The surface this binder covers is built mostly from loops. A nonpolar patch of isoleucine, valine, proline and methionine lies alongside positively charged lysines and arginines, with polar side chains and exposed backbone nearby. It belongs to a dihydrofolate reductase from Enterobacterales, an enzyme of folate metabolism.

Target sequence: MNISIIVAMSQNLVIGQKNSIPWNIPKDLSWFKKHTIKKSIIMGRKTWESIGRVLPMRQNIVLTRQKNIKNTNVLFVNSISKAIQSALYKNEIMIIGGSNLYNQMLTSANKLYITHIEKYILGDTYFPTYDHLPWKIIFKKKIIEHEKTKNSFYVTFKILKKIT

The binder is an 89-residue minibinder that meets this surface mainly through its first and third helices.

Starting sequence: SEEEERERLDDELLKLFDELYELLKKARKTGDFEKYIPKIREVIKEMEEIAEKLGEAPNFAFWFMQPVSVVFMGDEEAKEKFLRALRGQ

Predicted starting complex, target first:
């Protein structure tokens, strides 16, 4: 079973602020789409609420304690094991956030899809430190982004595969 | 390239999903399914054609029901009325 995490984080490991993403980087949106489309995606309730819509052409699975949400093409489950069991596309199951799921699933993940935003960004939600696990970089692409204020910063897209 | 063409078709299909979602919201909000059903059928036909080109015809019924299920969440009667109207031409 292949579990992957996809995450965008700042230089200081921020992944969110007040249940939203504190940046707008169109190439990150394209990266996310490319690596989640036609797959089963698992997210927490807060991430589901923040996205605010079904992500089309993907099996949307939402982890929540709320019961009796039935007969939808968005699957609500109350445990991560049920979420994984219910995945229709088991070749690669994508964990898309938030921080609680990232913390729970980091050690189980076979791959990390990371967008690294080389800026210090104010936030209240963080990705766990992961360098204690044996990762190998299998893809890396660095780009330069330009803000409306003429400042620029690097964005690095990486795929890490766990060495076994 | 073949990968670029597949990505182009994926993007086109995703845009049609956005259009479908907006049409469904309008149909539910107004209750006037008859007004919106012709355009909804047209969008669905385009989506089916692209899904066929992608080799995803078996998955299309599941993906199509995603926006329907969300828009009509909590109102199975309205959902079934809409689906009957969609089929009933």
């Amino acid at each position: 079973m292949n579990i992957s995490i996809i995450v965008a984080m700042s230089q200081n490991l921020v992944i969110g602020q007040k249940n939203s993403i504190p940046w707008n980087i169109p190439k990150d949106l394209s990266w996310f789409k490319k690596h989640t489309i036609k797959k089963s995606i698992i997210m927490g309730r807060k991430t589901w609420e923040s996205i605010g819509r079904v992500l089309p052409m993907r099996q949307n699975i939402v982890l929540t304690r709320q019961k009796n949400i039935k007969n939808t093409n968005v699957l609500f489950v109350n445990s991560i094991s049920k979420a994984i069991q219910s995945a229709l596309y088991k070749n690669e199951i994508m964990i898309i956030g938030g921080s609680n799921l990232y913390n729970q699933m980091l050690t189980s993940a076979n791959k990390l899809y990371i967008t690294h935003i080389e800026k210090y960004i104010l936030g209240d939600t963080y990705f766990p430190t992961y360098d204690h696990l044996p990762w190998k970089i299998i893809f890396k692409k660095k780009i330069i982004e330009h803000e409306k204020t003429k400042n620029s910063f690097y964005v690095t897209f990486k795929i890490l595969k766990k060495i076994t | 390239s073949e990968e670029e063409e597949r990505e182009r078709l994926d993007d086109e299909l995703l845009k049609l999903f956005d259009e479908l979602y907006e049409l469904l919201k309008k149909a539910r909000k107004t209750g006037d399914f008859e007004k919106y059903i012709p355009k909804i059928r047209e969008v669905i036909k385009e989506m089916e054609e692209i899904a066929e080109k992608l080799g995803e015809a078996p998955n299309f019924a599941f993906w199509f029901m995603q926006p329907v299920s969300v828009v009509f969440m909590g109102d199975e009667e309205a959902k079934e009325k809409f689906l009957r109207a969609l089929r009933g031409q």

All structures and changes in binding described here come from computer prediction rather than lab measurement. Each design makes an edit to the binder and is compared with the reference, meaning the best design so far.

## Arg6 to Glu

Does Arg6 to Glu help, hurt or make no difference? It is predicted to be neutral. Arg6, in the binder's first helix, sits close to the like charge of target Lys38, and glutamate turns that pairing into a salt bridge. Binder Glu3 also gains a bridge to target Lys34, but binder Glu56 loses its own to Lys38, so the changes may cancel. The starting design remains the reference.

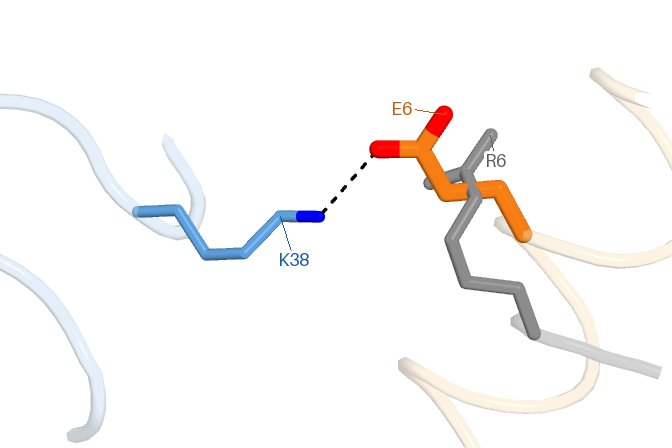
Arg6 to Glu beside target Lys38, with the old side chain in gray, the new one in orange and the target in blue. Each close-up shows one of several predicted models, with close polar atoms joined by dashes; some don't hold up in repeat predictions, and the text doesn't count them.

## Asp10 to Met

How does Asp10 to Met alter the interaction? The modelled interaction weakens, and the edit is dropped. From the first helix, Asp10 rests against target Ile37 and forms a salt bridge with target Lys38. With methionine, the binder cannot be placed reliably. Losing the negative charge beside that lysine is a likely cause.

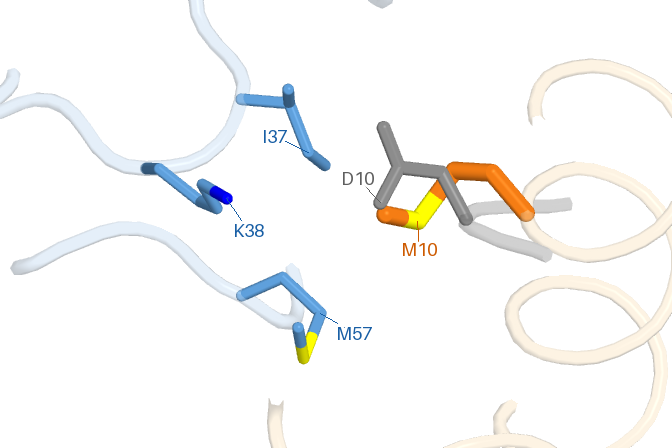
Asp10 to Met, with target Ile37, Lys38 and Met57.

## Leu14 to Gln

Would Leu14 to Gln loosen the binder's hold on the target or tighten it? It loosens it greatly, according to the prediction. Leu14, in the first helix, nestles among target Lys33, Ile37, Pro56 and Met57, while the glutamine design has no dependable bound position. Burying a polar amide in this largely greasy spot probably costs hydrogen bonds to water without replacing them. Leucine stays.

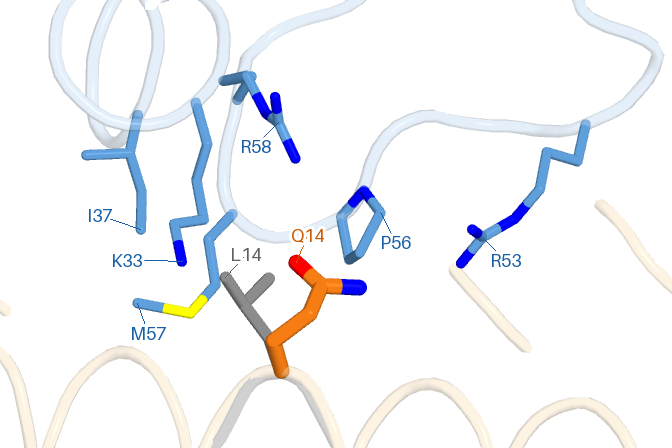
Leu14 to Gln, overlaid on the earlier design's pose, among target Lys33, Ile37, Pro56 and Met57.

## Phe17 to Leu

Does Phe17 to Leu give better affinity than the reference has? No, its predicted affinity is much poorer, so phenylalanine is retained. One helical turn beyond binder Leu14, its ring lies against target Pro56 and Met57. How the leucine design would dock is uncertain. Both residues are hydrophobic, which suggests that the ring's reach or flat face matters here.

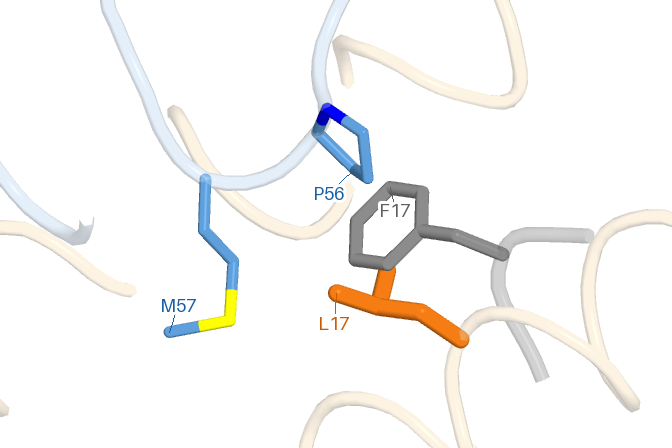
Phe17 to Leu next to target Pro56 and Met57.

## Glu56 to Asp

Which binds more strongly, the Glu56 to Asp design or the reference? The edited design appears stronger in the prediction and becomes the new reference. In the binder's third helix, either acid lies against target Lys38 and forms a salt bridge with it. Elsewhere, binder Phe62 loses a backbone hydrogen bond to target Asn73. These contacts don't explain the gain, though a shorter side chain may give up less freedom to hold the same bridge.

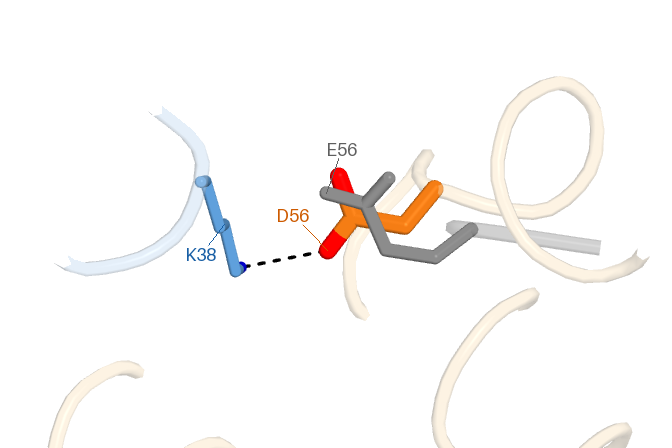
Glu56 to Asp beside target Lys38.

## Glu3 to Trp

Would Glu3 to Trp be a gain or a loss for binding? A predicted loss, and it is not kept. Near the start of the first helix, Glu3 only grazes target Lys34, and tryptophan finds no lasting partner. Binder Phe62 also loses touch with target Leu88. The edit may simply trade a charge that suits this positive surface for an unused ring.

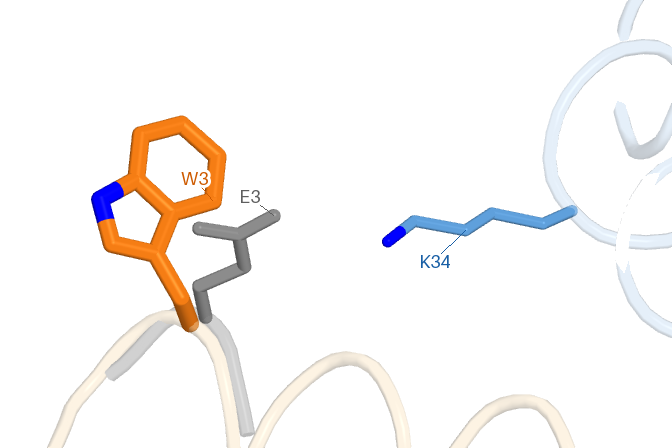
Glu3 to Trp, with target Lys34.

## Trp63 to Tyr

Is Trp63 to Tyr helpful, harmful or neutral? It is computed to hurt badly. In the reference, this third-helix tryptophan presses against target Lys38 and Met57 and hydrogen-bonds to target Tyr89. The tyrosine design yields no trustworthy complex. Although tyrosine is also aromatic and can donate a hydrogen bond, its smaller ring probably cannot serve the same partners at once. Tryptophan stays.

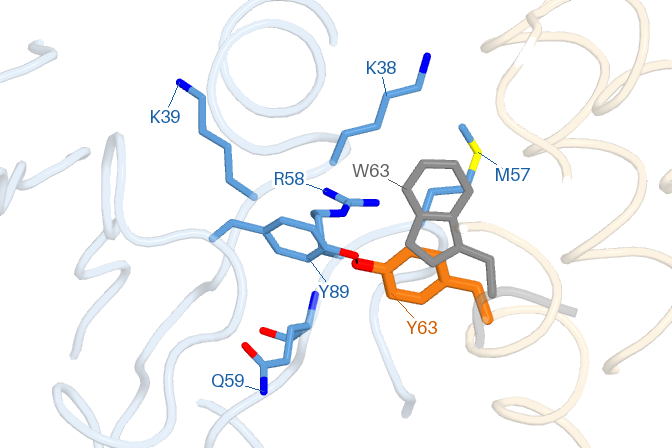
Trp63 to Tyr among target residues including Lys38, Met57 and Tyr89.

## Gln66 to Arg

What does Gln66 to Arg do to the interaction? It greatly diminishes it in the prediction and is set aside. Gln66 reaches from the third helix to touch target Val54 and Asn73 and to hydrogen-bond with the target backbone at Met57 and Arg58. With arginine, no clear binding mode emerges. Glutamine can both donate and accept hydrogen bonds, whereas arginine's side chain only donates, and its length and charge may also fit poorly.

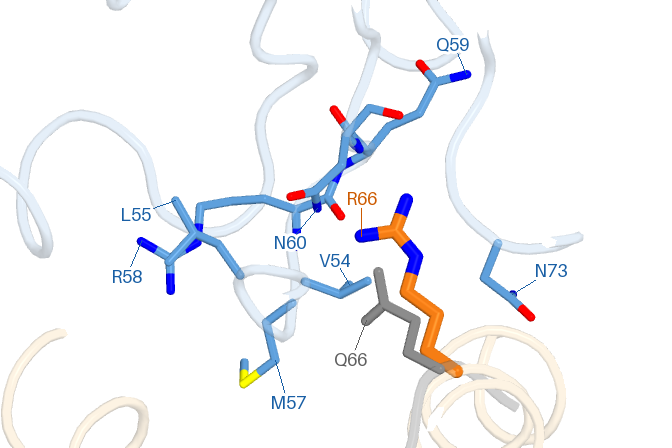
Gln66 to Arg, overlaid on the earlier design's pose, near target Val54, Met57, Arg58 and Asn73.

## Met65 to Val

Would the binder do better or worse with Met65 to Val? Much worse, by prediction, so the reference stands. Met65, in the third helix, only brushes target Asn73, yet the valine design has no reliable placement. So faint a contact hardly explains the loss. Valine branches right next to the backbone and is less comfortable in helices, so it may disturb the helix that carries binder Trp63 and Gln66.

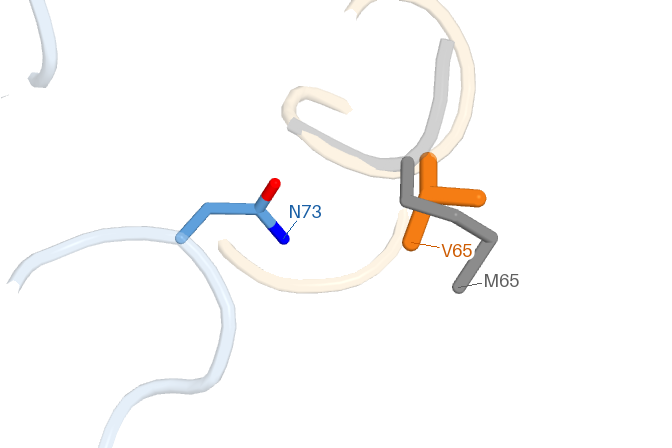
Met65 to Val near target Asn73.

## Ser69 to Gln

Does Ser69 to Gln improve on the reference's affinity? No, the expected affinity is poorer, and serine stays. Ser69, further along the third helix, hydrogen-bonds to target Thr72 and sits against target Asn73. Glutamine still touches Asn73 but moves its hydrogen bond there too. The short hydroxyl side chain seems a better match for this loop.

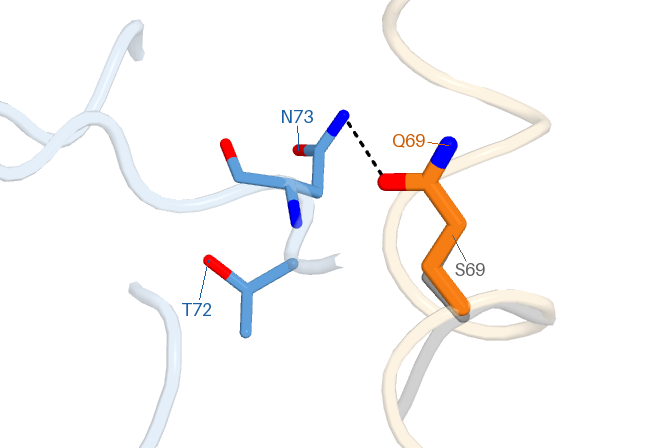
Ser69 to Gln beside target Thr72 and Asn73.

## Leu14 to Ala

Between Leu14 to Ala and the reference, which holds the target more tightly? The reference, by a wide predicted margin, so it remains. Alanine removes most of the side chain that meets target Lys33, Ile37, Pro56 and Met57, and the binder's position becomes uncertain. Together with the glutamine result, this suggests that the site needs both bulk and nonpolar character.

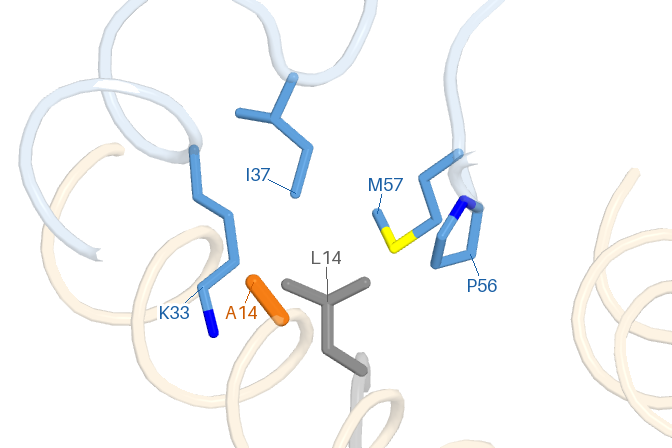
Leu14 to Ala, with target Lys33, Ile37, Pro56 and Met57.

## Met65 to Leu

Does binding gain or lose from Met65 to Leu? The prediction is a large gain, and this design, which also carries Asp56, becomes the reference. Leucine settles against target Asn73, which methionine only skims. Binder Tyr21 now meets target Arg53. Binder Gln66 gains contact with target Val74 and swaps its hydrogen bond to the backbone of target Met57 for one to that of Asn60.

Unlike valine, leucine suits a helix, and it is less flexible than methionine. It may therefore seat the third helix better, with effects well beyond its own contact.

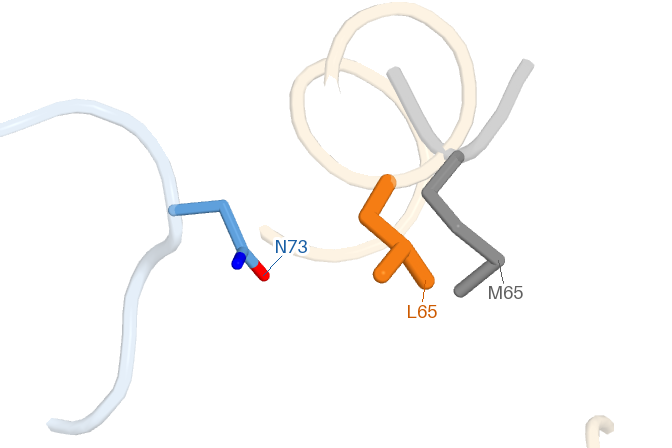
Met65 to Leu beside target Asn73.

## Met73 to Arg

Does Met73 to Arg help, hurt or leave things level? It comes out neutral in the prediction and is not carried forward. Binder Met73 sits in a loop and leans on target Phe76, while arginine makes only glancing contact with target Ile69 and Phe76. Close packing here apparently contributes little.

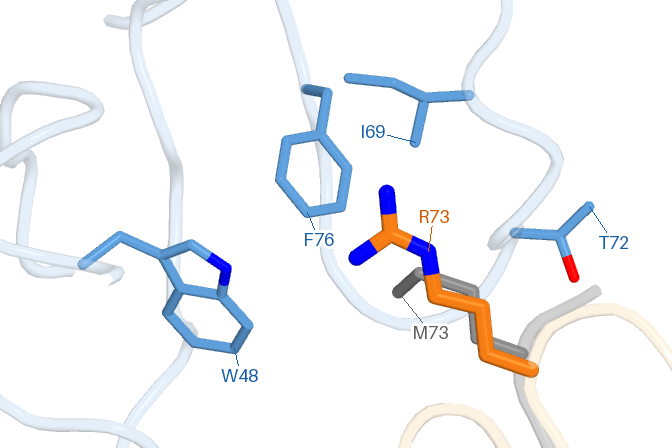
Met73 to Arg, with target Trp48, Ile69, Thr72 and Phe76.

## Glu76 to Arg

How does the interaction respond to Glu76 to Arg? As modelled, it is essentially unaltered, and the reference stands. At this position in the binder's fourth helix, either residue only just reaches target Asn71. That marginal role probably explains why even a charge reversal is tolerated.

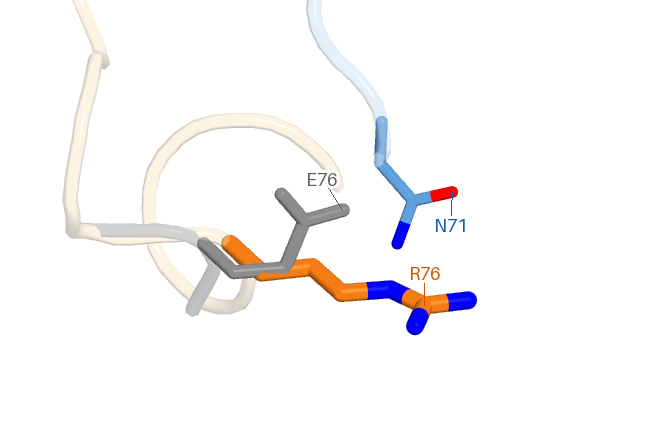
Glu76 to Arg near target Asn71.

## Phe62 to Asp

Would Phe62 to Asp make a better binder or a worse one? A far worse one is predicted, and the edit is dropped. Phe62, in the third helix, lies against target Gln59 and Leu88. The aspartate design has no well-defined docking position. A small, charged side chain presumably cannot replace the ring's broad nonpolar surface.

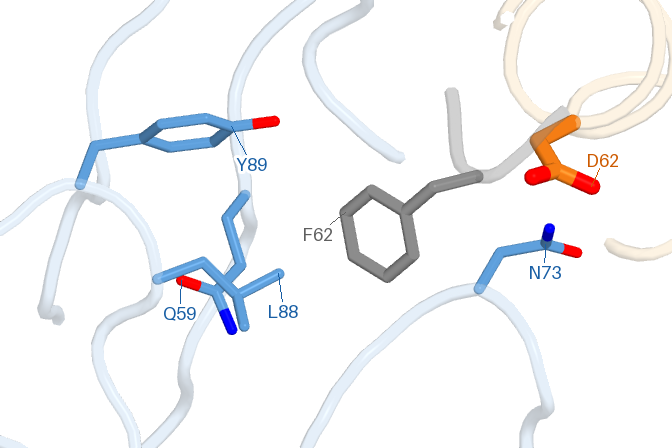
Phe62 to Asp, with target Gln59, Asn73, Leu88 and Tyr89.

## Phe62 to Leu

Does Phe62 to Leu offer higher affinity than the reference? No, the computed affinity is far lower, so phenylalanine stays. Leucine loses the contact with target Gln59 and only brushes target Asn73, Leu88 and Tyr89. Binder Ser69 gains a hydrogen bond to Asn73, but the contacts that arrive elsewhere with Leu65 disappear: binder Tyr21 leaves target Arg53, and binder Gln66 lets go of target Asn60 and Val74. The ring may help position the whole binder.

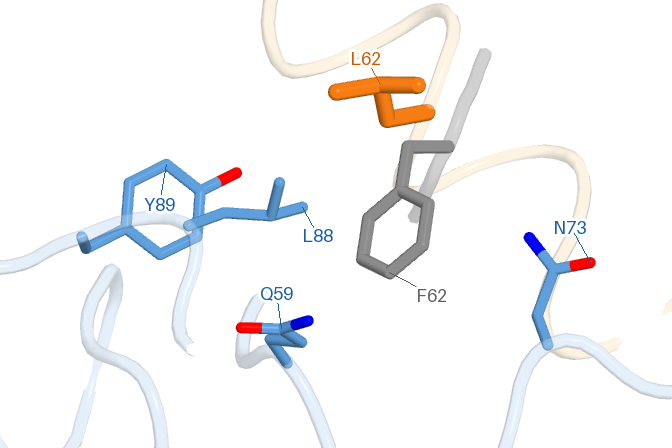
Phe62 to Leu, with target Gln59, Asn73, Leu88 and Tyr89.

## What this target wants

The best design combines Glu56 to Asp with Met65 to Leu. It is predicted to bind far better than the starting design, and its interface is modelled with confidence.

Final sequence: SEEEERERLDDELLKLFDELYELLKKARKTGDFEKYIPKIREVIKEMEEIAEKLGDAPNFAFWFLQPVSVVFMGDEEAKEKFLRALRGQ

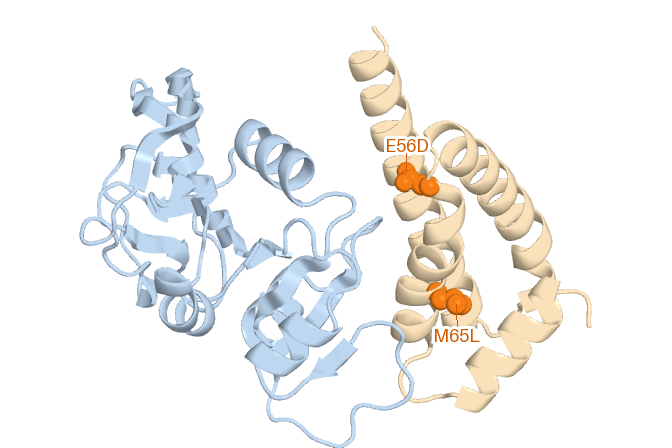
The final complex, with the target in pale blue, the binder in pale orange and the side chains that differ from the start as orange spheres.

The predictions favor large hydrophobic side chains around target Pro56 and Met57, supplied by binder Leu14, Phe17 and Trp63, and another ring, binder Phe62, against target Gln59 and Leu88. Beside target Lys38, they favor aspartates at binder positions 10 and 56. Facing the loop around target Asn73, they prefer helix-friendly Leu65, the backbone-binding amide of Gln66 and the small hydroxyl of Ser69 on the binder.

They argue against shrinking the aromatic residues, even conservatively, or making Leu14 small or polar. They also disfavor methionine at binder position 10, valine at 65, arginine at 66 and glutamine at 69. At the margins, the edits tried at binder positions 6, 73 and 76 make little predicted difference, and tryptophan at 3 is a loss.